The target was the large ribosomal subunit protein uL23 from Picrophilus torridus. The site of interest lay across several strands and their adjoining loops and helices, mixing hydrophobic side chains with polar and charged ones.

Target sequence: MDYIISPIVTEKTTLMMEKENKITFLVNRKATKEAIKNEVEARFNVKVAKVNMMIAKNGKKAIVTLAKDFSAEEVGGRMGIF

Starting nanobody (VHH) sequence: QVQLVESGGGLVQAGGSLRLSCGASGTGFSIIAMGWYRQASGKQRELVASITFFGDTEYADSVKGRFTISRDNAKNTVYLQMNSLKPEDTAVYYCKADVFLDDEDYDYWGQGTQVTVSS

Folding the sequences together gives this model.
Amino acid sequence: MDYIISPIVTEKTTLMMEKENKITFLVNRKATKEAIKNEVEARFNVKVAKVNMMIAKNGKKAIVTLAKDFSAEEVGGRMGIF
Amino acid sequence: QVQLVESGGGLVQAGGSLRLSCGASGTGFSIIAMGWYRQASGKQRELVASITFFGDTEYADSVKGRFTISRDNAKNTVYLQMNSLKPEDTAVYYCKADVFLDDEDYDYWGQGTQVTVSS
Repeated sequence: MDYIISPIVTEKTTLMMEKENKITFLVNRKATKEAIKNEVEARFNVKVAKVNMMIAKNGKKAIVTLAKDFSAEEVGGRMGIF
Repeated sequence: QVQLVESGGGLVQAGGSLRLSCGASGTGFSIIAMGWYRQASGKQRELVASITFFGDTEYADSVKGRFTISRDNAKNTVYLQMNSLKPEDTAVYYCKADVFLDDEDYDYWGQGTQVTVSS
């Protein structure tokens, strides 16, 4: 099930990847925290420590914190956003 | 803030091939999806192909098996490989980008590139 639509890449979210080990996604309105955690872990072979959800006009924003042994910057590189 | 630049159109004989490119430039935006639309003279603009960030594609029935859409996320660029071209593929081809900017969605369109397929 594909709930993640795209990464959200801005100056702020890039700093969050560098400083806080967080990746921000635009996600389907129907997505739950558990669904996002499972999809991120499956897609990127990482562990997720926390998911925060926020409402956006075209769905939801999910701020995903990776477990300390995994790098949000590495995941960003694999998505090709750098 | 977002600018789309198309290239690759032109005149080609039926059965030939063309490759269209469209690059998105600017800052502060995230591309949700990109695609190609076309408009033949006297007709409405129609979807040809689209592709999401993670590579999910959609094609018009009339181009399935002949056209292939792809994207390079690092360059914010989408490509349309057009093979086995037919005279009915003649149209102005427009690049479209669905963009997330400032917590809102926007549609950006290119200026269009003419594709002419002679019999």

Residues were numbered sequentially along each chain, not by an antibody scheme. All structures and shifts in binding were computed, and none was checked by measurement.

The first variant carried F54M in CDR2. The starting design had no reliable placement on the target, so the partners of F54 were unknown. In silico, the change lowered affinity. M54 could not be placed reliably either, though a flexible chain may have been a poor substitute for a broad aromatic ring.

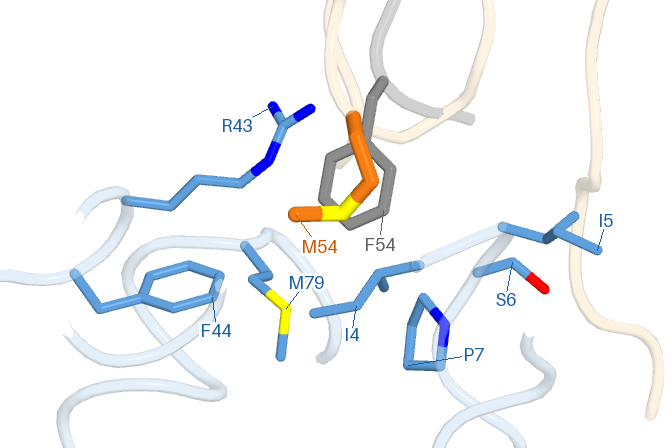
F54M, with the old side chain gray, the new one orange, and target residues including I5, P7 and F44 blue. Dashes in these pictures mark polar contacts in a single prediction; the text goes by what most predictions agree on, which may be fewer bonds.

Next came I32N, F53N and F100V, one in each CDR, all at positions with undefined contacts. The set was flagged as probably looser in the prediction than the best design so far. The pose stayed uncertain. Each change removed hydrophobic surface, a plausible cost that could not be assigned to any one position.

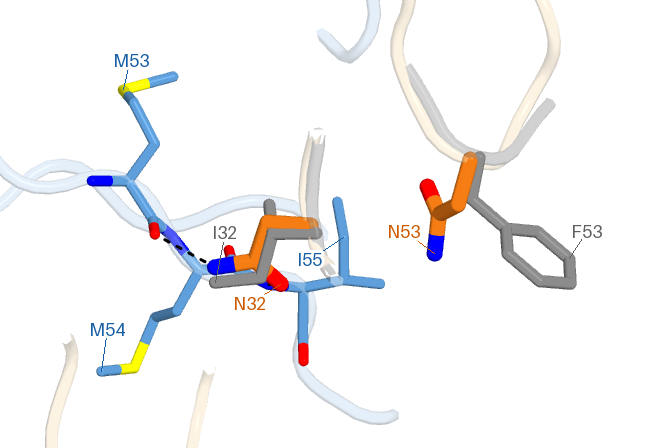
F53N and I32N with target M53, M54 and I55, the old binder laid onto the new pose.

F54E and D103Q put a charge into CDR2 and took one out of CDR3, again without known partners. Relative to the best design so far, the predicted interaction was weaker. No dependable pose emerged, but the result fitted a preference for phenylalanine at binder position 54.

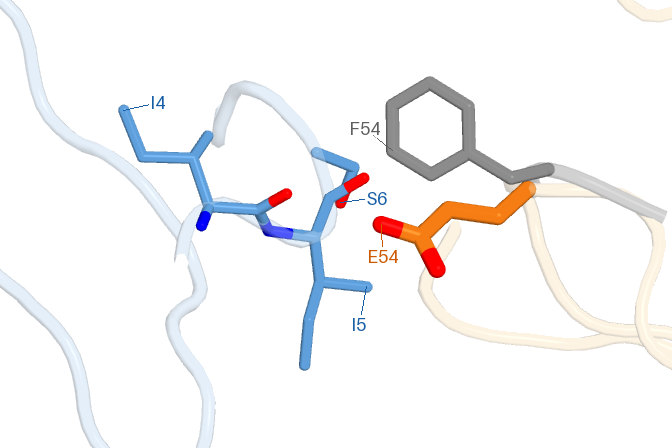
F54E with target I4, I5 and S6, the old binder superposed on the new pose.

F53G, F54W and E104D reshaped the aromatic pair in CDR2 and shortened an acid in CDR3. Once these changes were made, the modelled interaction was undermined. Contacts remained unresolved. The larger ring at 54 apparently did not make up for the other changes, or was itself unwelcome.

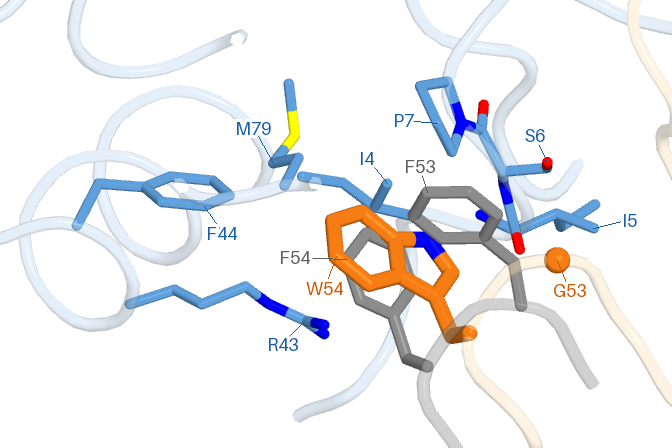
F54W and F53G with target residues including I5, P7, F44 and M79.

S30M replaced a small CDR1 hydroxyl side chain, whose partners were undefined, with a longer nonpolar one. In silico, affinity fell. The binder still lacked a settled position, so contacts offered no explanation.

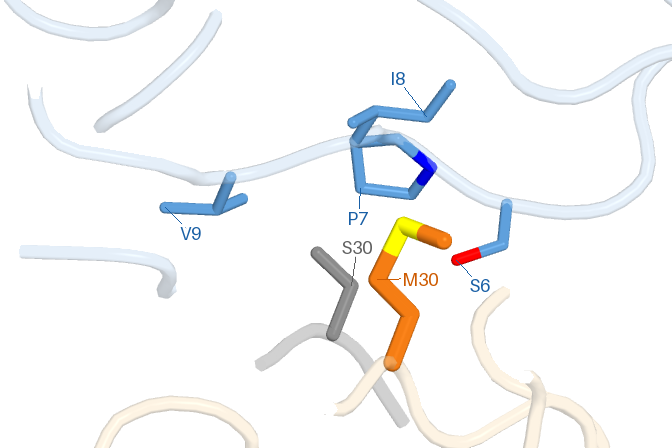
S30M with target S6, P7, I8 and V9.

S30Y put an aromatic ring at the same position. It was flagged as probably looser, by computation, than the best design so far. The pose was again unreliable, but two losses with larger residues suggested that position 30 suited a small one.

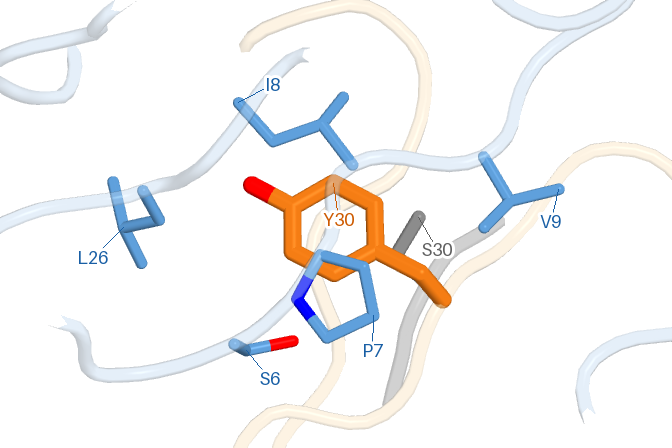
S30Y with target S6, P7, I8, V9 and L26.

D103W and D105N removed two CDR3 acids with no established contacts. Relative to the best design so far, the predicted interaction was neither stronger nor weaker, and the changes were not kept. In this poorly placed binder, the two charges seemed dispensable, unless opposing effects cancelled.

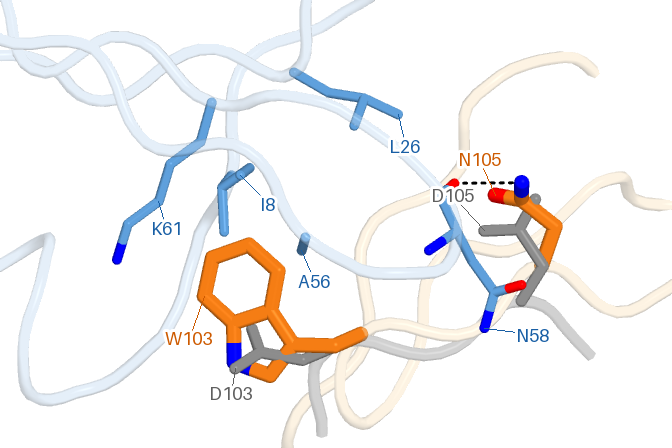
D103W and D105N with target I8, L26, A56, N58 and K61.

D103E lengthened one of those acids by a methylene group. Once it was made, the computed interaction was roughly preserved, and the starting design remained the best so far. The pose was still uncertain, and a neutral result was unsurprising for such similar chemistry.

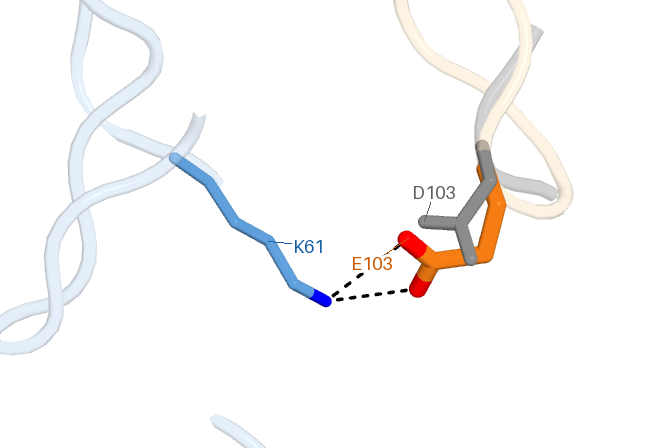
D103E with target K61.

F29I and F53R replaced phenylalanines of unknown contacts in CDR1 and CDR2. In silico, the pair lowered affinity. There was no trustworthy pose to interpret. Asparagine, glycine and arginine at binder position 53 had now each appeared in a poorer variant, hinting that the ring mattered, though none was tested alone.

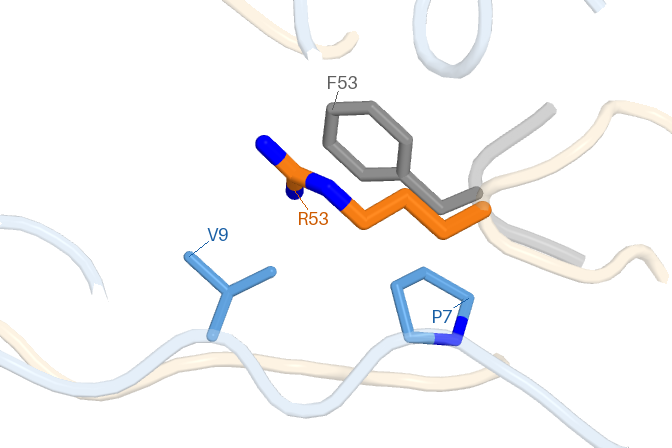
F53R with target P7 and V9, the old binder overlaid on the new pose.

T52K exchanged a short, branched CDR2 residue, also without defined partners, for a long, positively charged one. It was flagged as probably far tighter in the prediction, and the variant became the best design so far. The binder now had an interpretable pose, yet K52 made no lasting contact with the target. Direct contacts therefore did not explain the gain. Lysine may have altered how the loop presented the neighbouring F53 and F54.

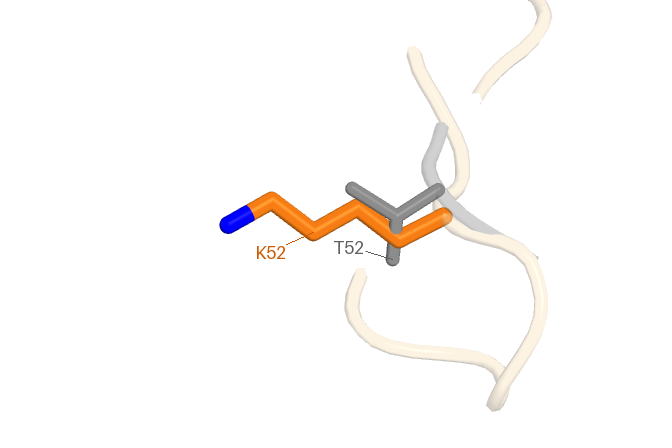
T52K, with no target residue near enough to be drawn.

On that background came F100W, L101I and Y106V in CDR3. F100 had rested against target I8, L26 and K61, while L101 and Y106 had no persistent partners. Relative to the best design so far, the predicted interaction was stronger, and all three changes were carried forward. W100 kept target I8 and L26 and reached A56, N58 and G59 in place of K61, while I101 and V106 still made no stable contact. The larger indole probably covered more of this patch, although the variant did not isolate it.

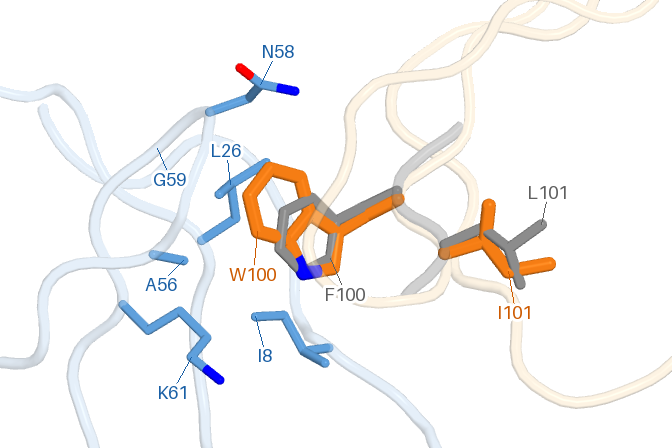
F100W and L101I with target I8, L26, A56, N58, G59 and K61.

I32L was then paired with W100F. I32 had leaned on target L26, and W100 on I8, L26, A56, N58 and G59. Once both changes were made, the modelled interaction was undermined. L32 still met target L26, while F100 fell back to I8, L26 and K61. Losing the indole's reach was a likely cause, but the different branching of leucine could have contributed.

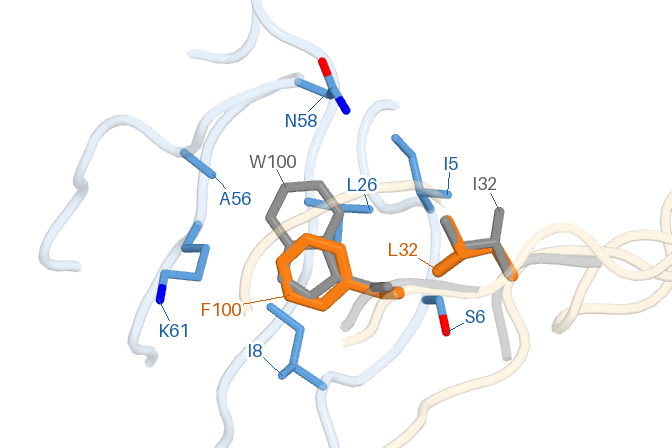
W100F and I32L with target residues including I8, L26, A56, N58 and K61.

The next variant combined F29I, I31K and D103S. F29 had only grazed target V9, and I31 target S6, whereas D103 had lain against A56 and formed a salt bridge with K61. In silico, affinity dropped sharply. The pose shifted, leaving I29, K31 and S103 just brushing target V9, M79 and T10, respectively. Binder S30 lost its hydrogen bond to the V9 backbone, I32 its packing against L26, and F54 its packing against I5. In exchange, binder A33 met target I5, F53 formed a backbone-to-backbone hydrogen bond with I5, and K52 hydrogen-bonded to the D2 backbone. These evidently did not compensate. Either the lost salt bridge or the new charge at position 31 could have unsettled the pose.

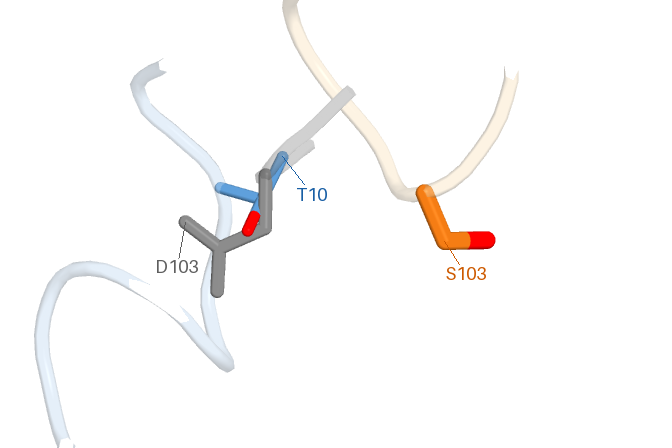
D103S with target T10, the old binder laid onto the new pose.

K52T and I101L restored two starting residues, at positions where neither side chain had held a consistent target contact. The pair was flagged as probably far looser in the model than the best design so far. T52 and L101 gained no stable partners, but binder F53 no longer packed against target I81. Together with the earlier gain from T52K alone, this pointed to position 52, perhaps acting through its aromatic neighbour.

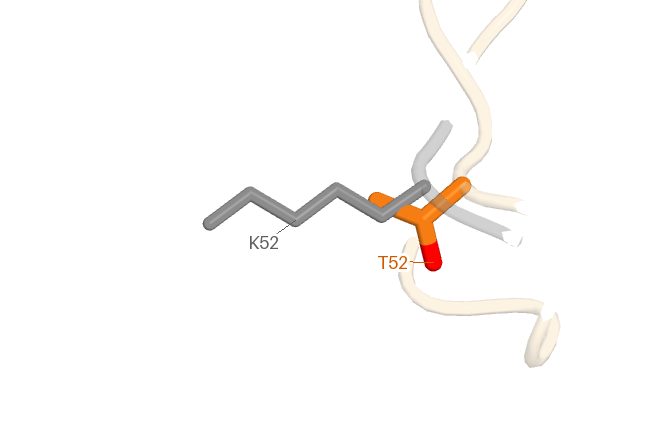
K52T, with no target residue within drawing distance.

I32V and D105P followed. I32 had sat against target L26, and D105 had only skimmed target N58. Relative to the best design so far, the computed interaction was stronger, and both changes were kept. V32 lightly touched target I5, S6 and L26, and P105 packed against N58. Binder D103 gained a backbone hydrogen bond to N58, while W100 gave up its contact with target A56. Proline may have stiffened CDR3 in a shape suited to N58, though its effect could not be separated from that of valine.

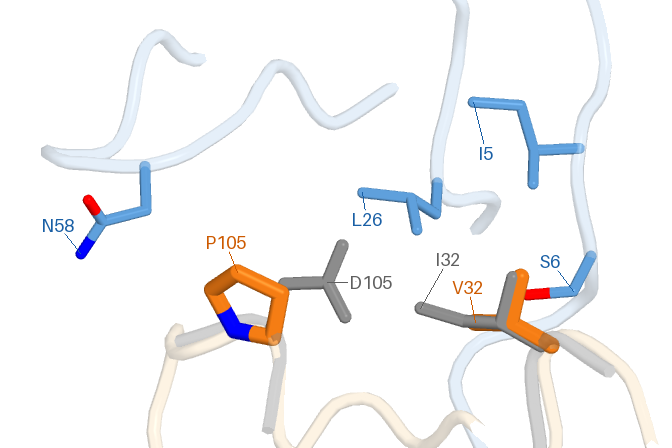
I32V and D105P with target I5, S6, L26 and N58.

V32T was combined with E104V. V32 had made light contact with target I5, S6 and L26, and E104 had hydrogen-bonded to target N58. Once these changes were made, the predicted interaction was undermined. T32 settled against target I5, and V104 scarcely reached N58. A valine side chain cannot form the lost hydrogen bond, and a threonine hydroxyl beside a hydrophobic residue may have added to the cost.

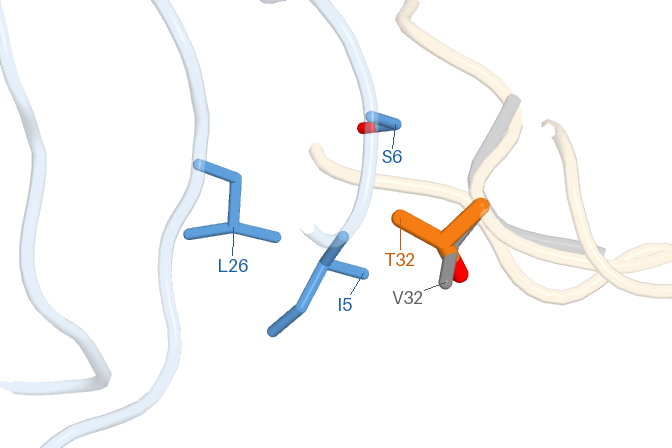
V32T with target I5, S6 and L26.

The best design overall carried I32V, T52K, F100W, L101I, D105P and Y106V. It was predicted to bind far better than the start, with moderate confidence in the modelled interface.

Final sequence: QVQLVESGGGLVQAGGSLRLSCGASGTGFSIVAMGWYRQASGKQRELVASIKFFGDTEYADSVKGRFTISRDNAKNTVYLQMNSLKPEDTAVYYCKADVWIDDEPVDYWGQGTQVTVSS

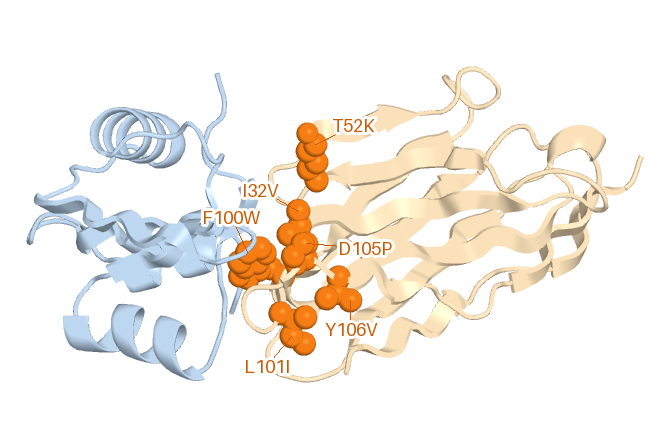
The whole final complex, with the target pale blue, the binder pale orange, and side chains that differ from the start as orange spheres.

The predictions favored a binder with aromatic anchors in two loops. In CDR2, F53 covered target S6, P7, M79 and I81, and F54 covered I4 through P7 along with R43, F44 and M79. Lysine at binder position 52 gave the only gain traced to a single change, apparently indirectly. In CDR3, tryptophan at 100 spanned target I8, L26, N58 and G59.

Around these anchors, the favored design held target N58 through the D103 backbone, an E104 hydrogen bond and P105 packing, and paired the D103 acid with target K61. In CDR1, a small serine at 30 bonded to the target V9 backbone, and a compact nonpolar valine suited position 32. Framework N73 and A74 added hydrogen bonds to the backbone of target M79 and G80, while binder D56 lay near target D2, a possible repulsion left untested. The predictions disfavored threonine at 52, bulky residues at 30 and replacement of F54. They also went against variants that replaced F53 or stripped the polar contacts from 103 or 104, although those changes were only seen alongside others.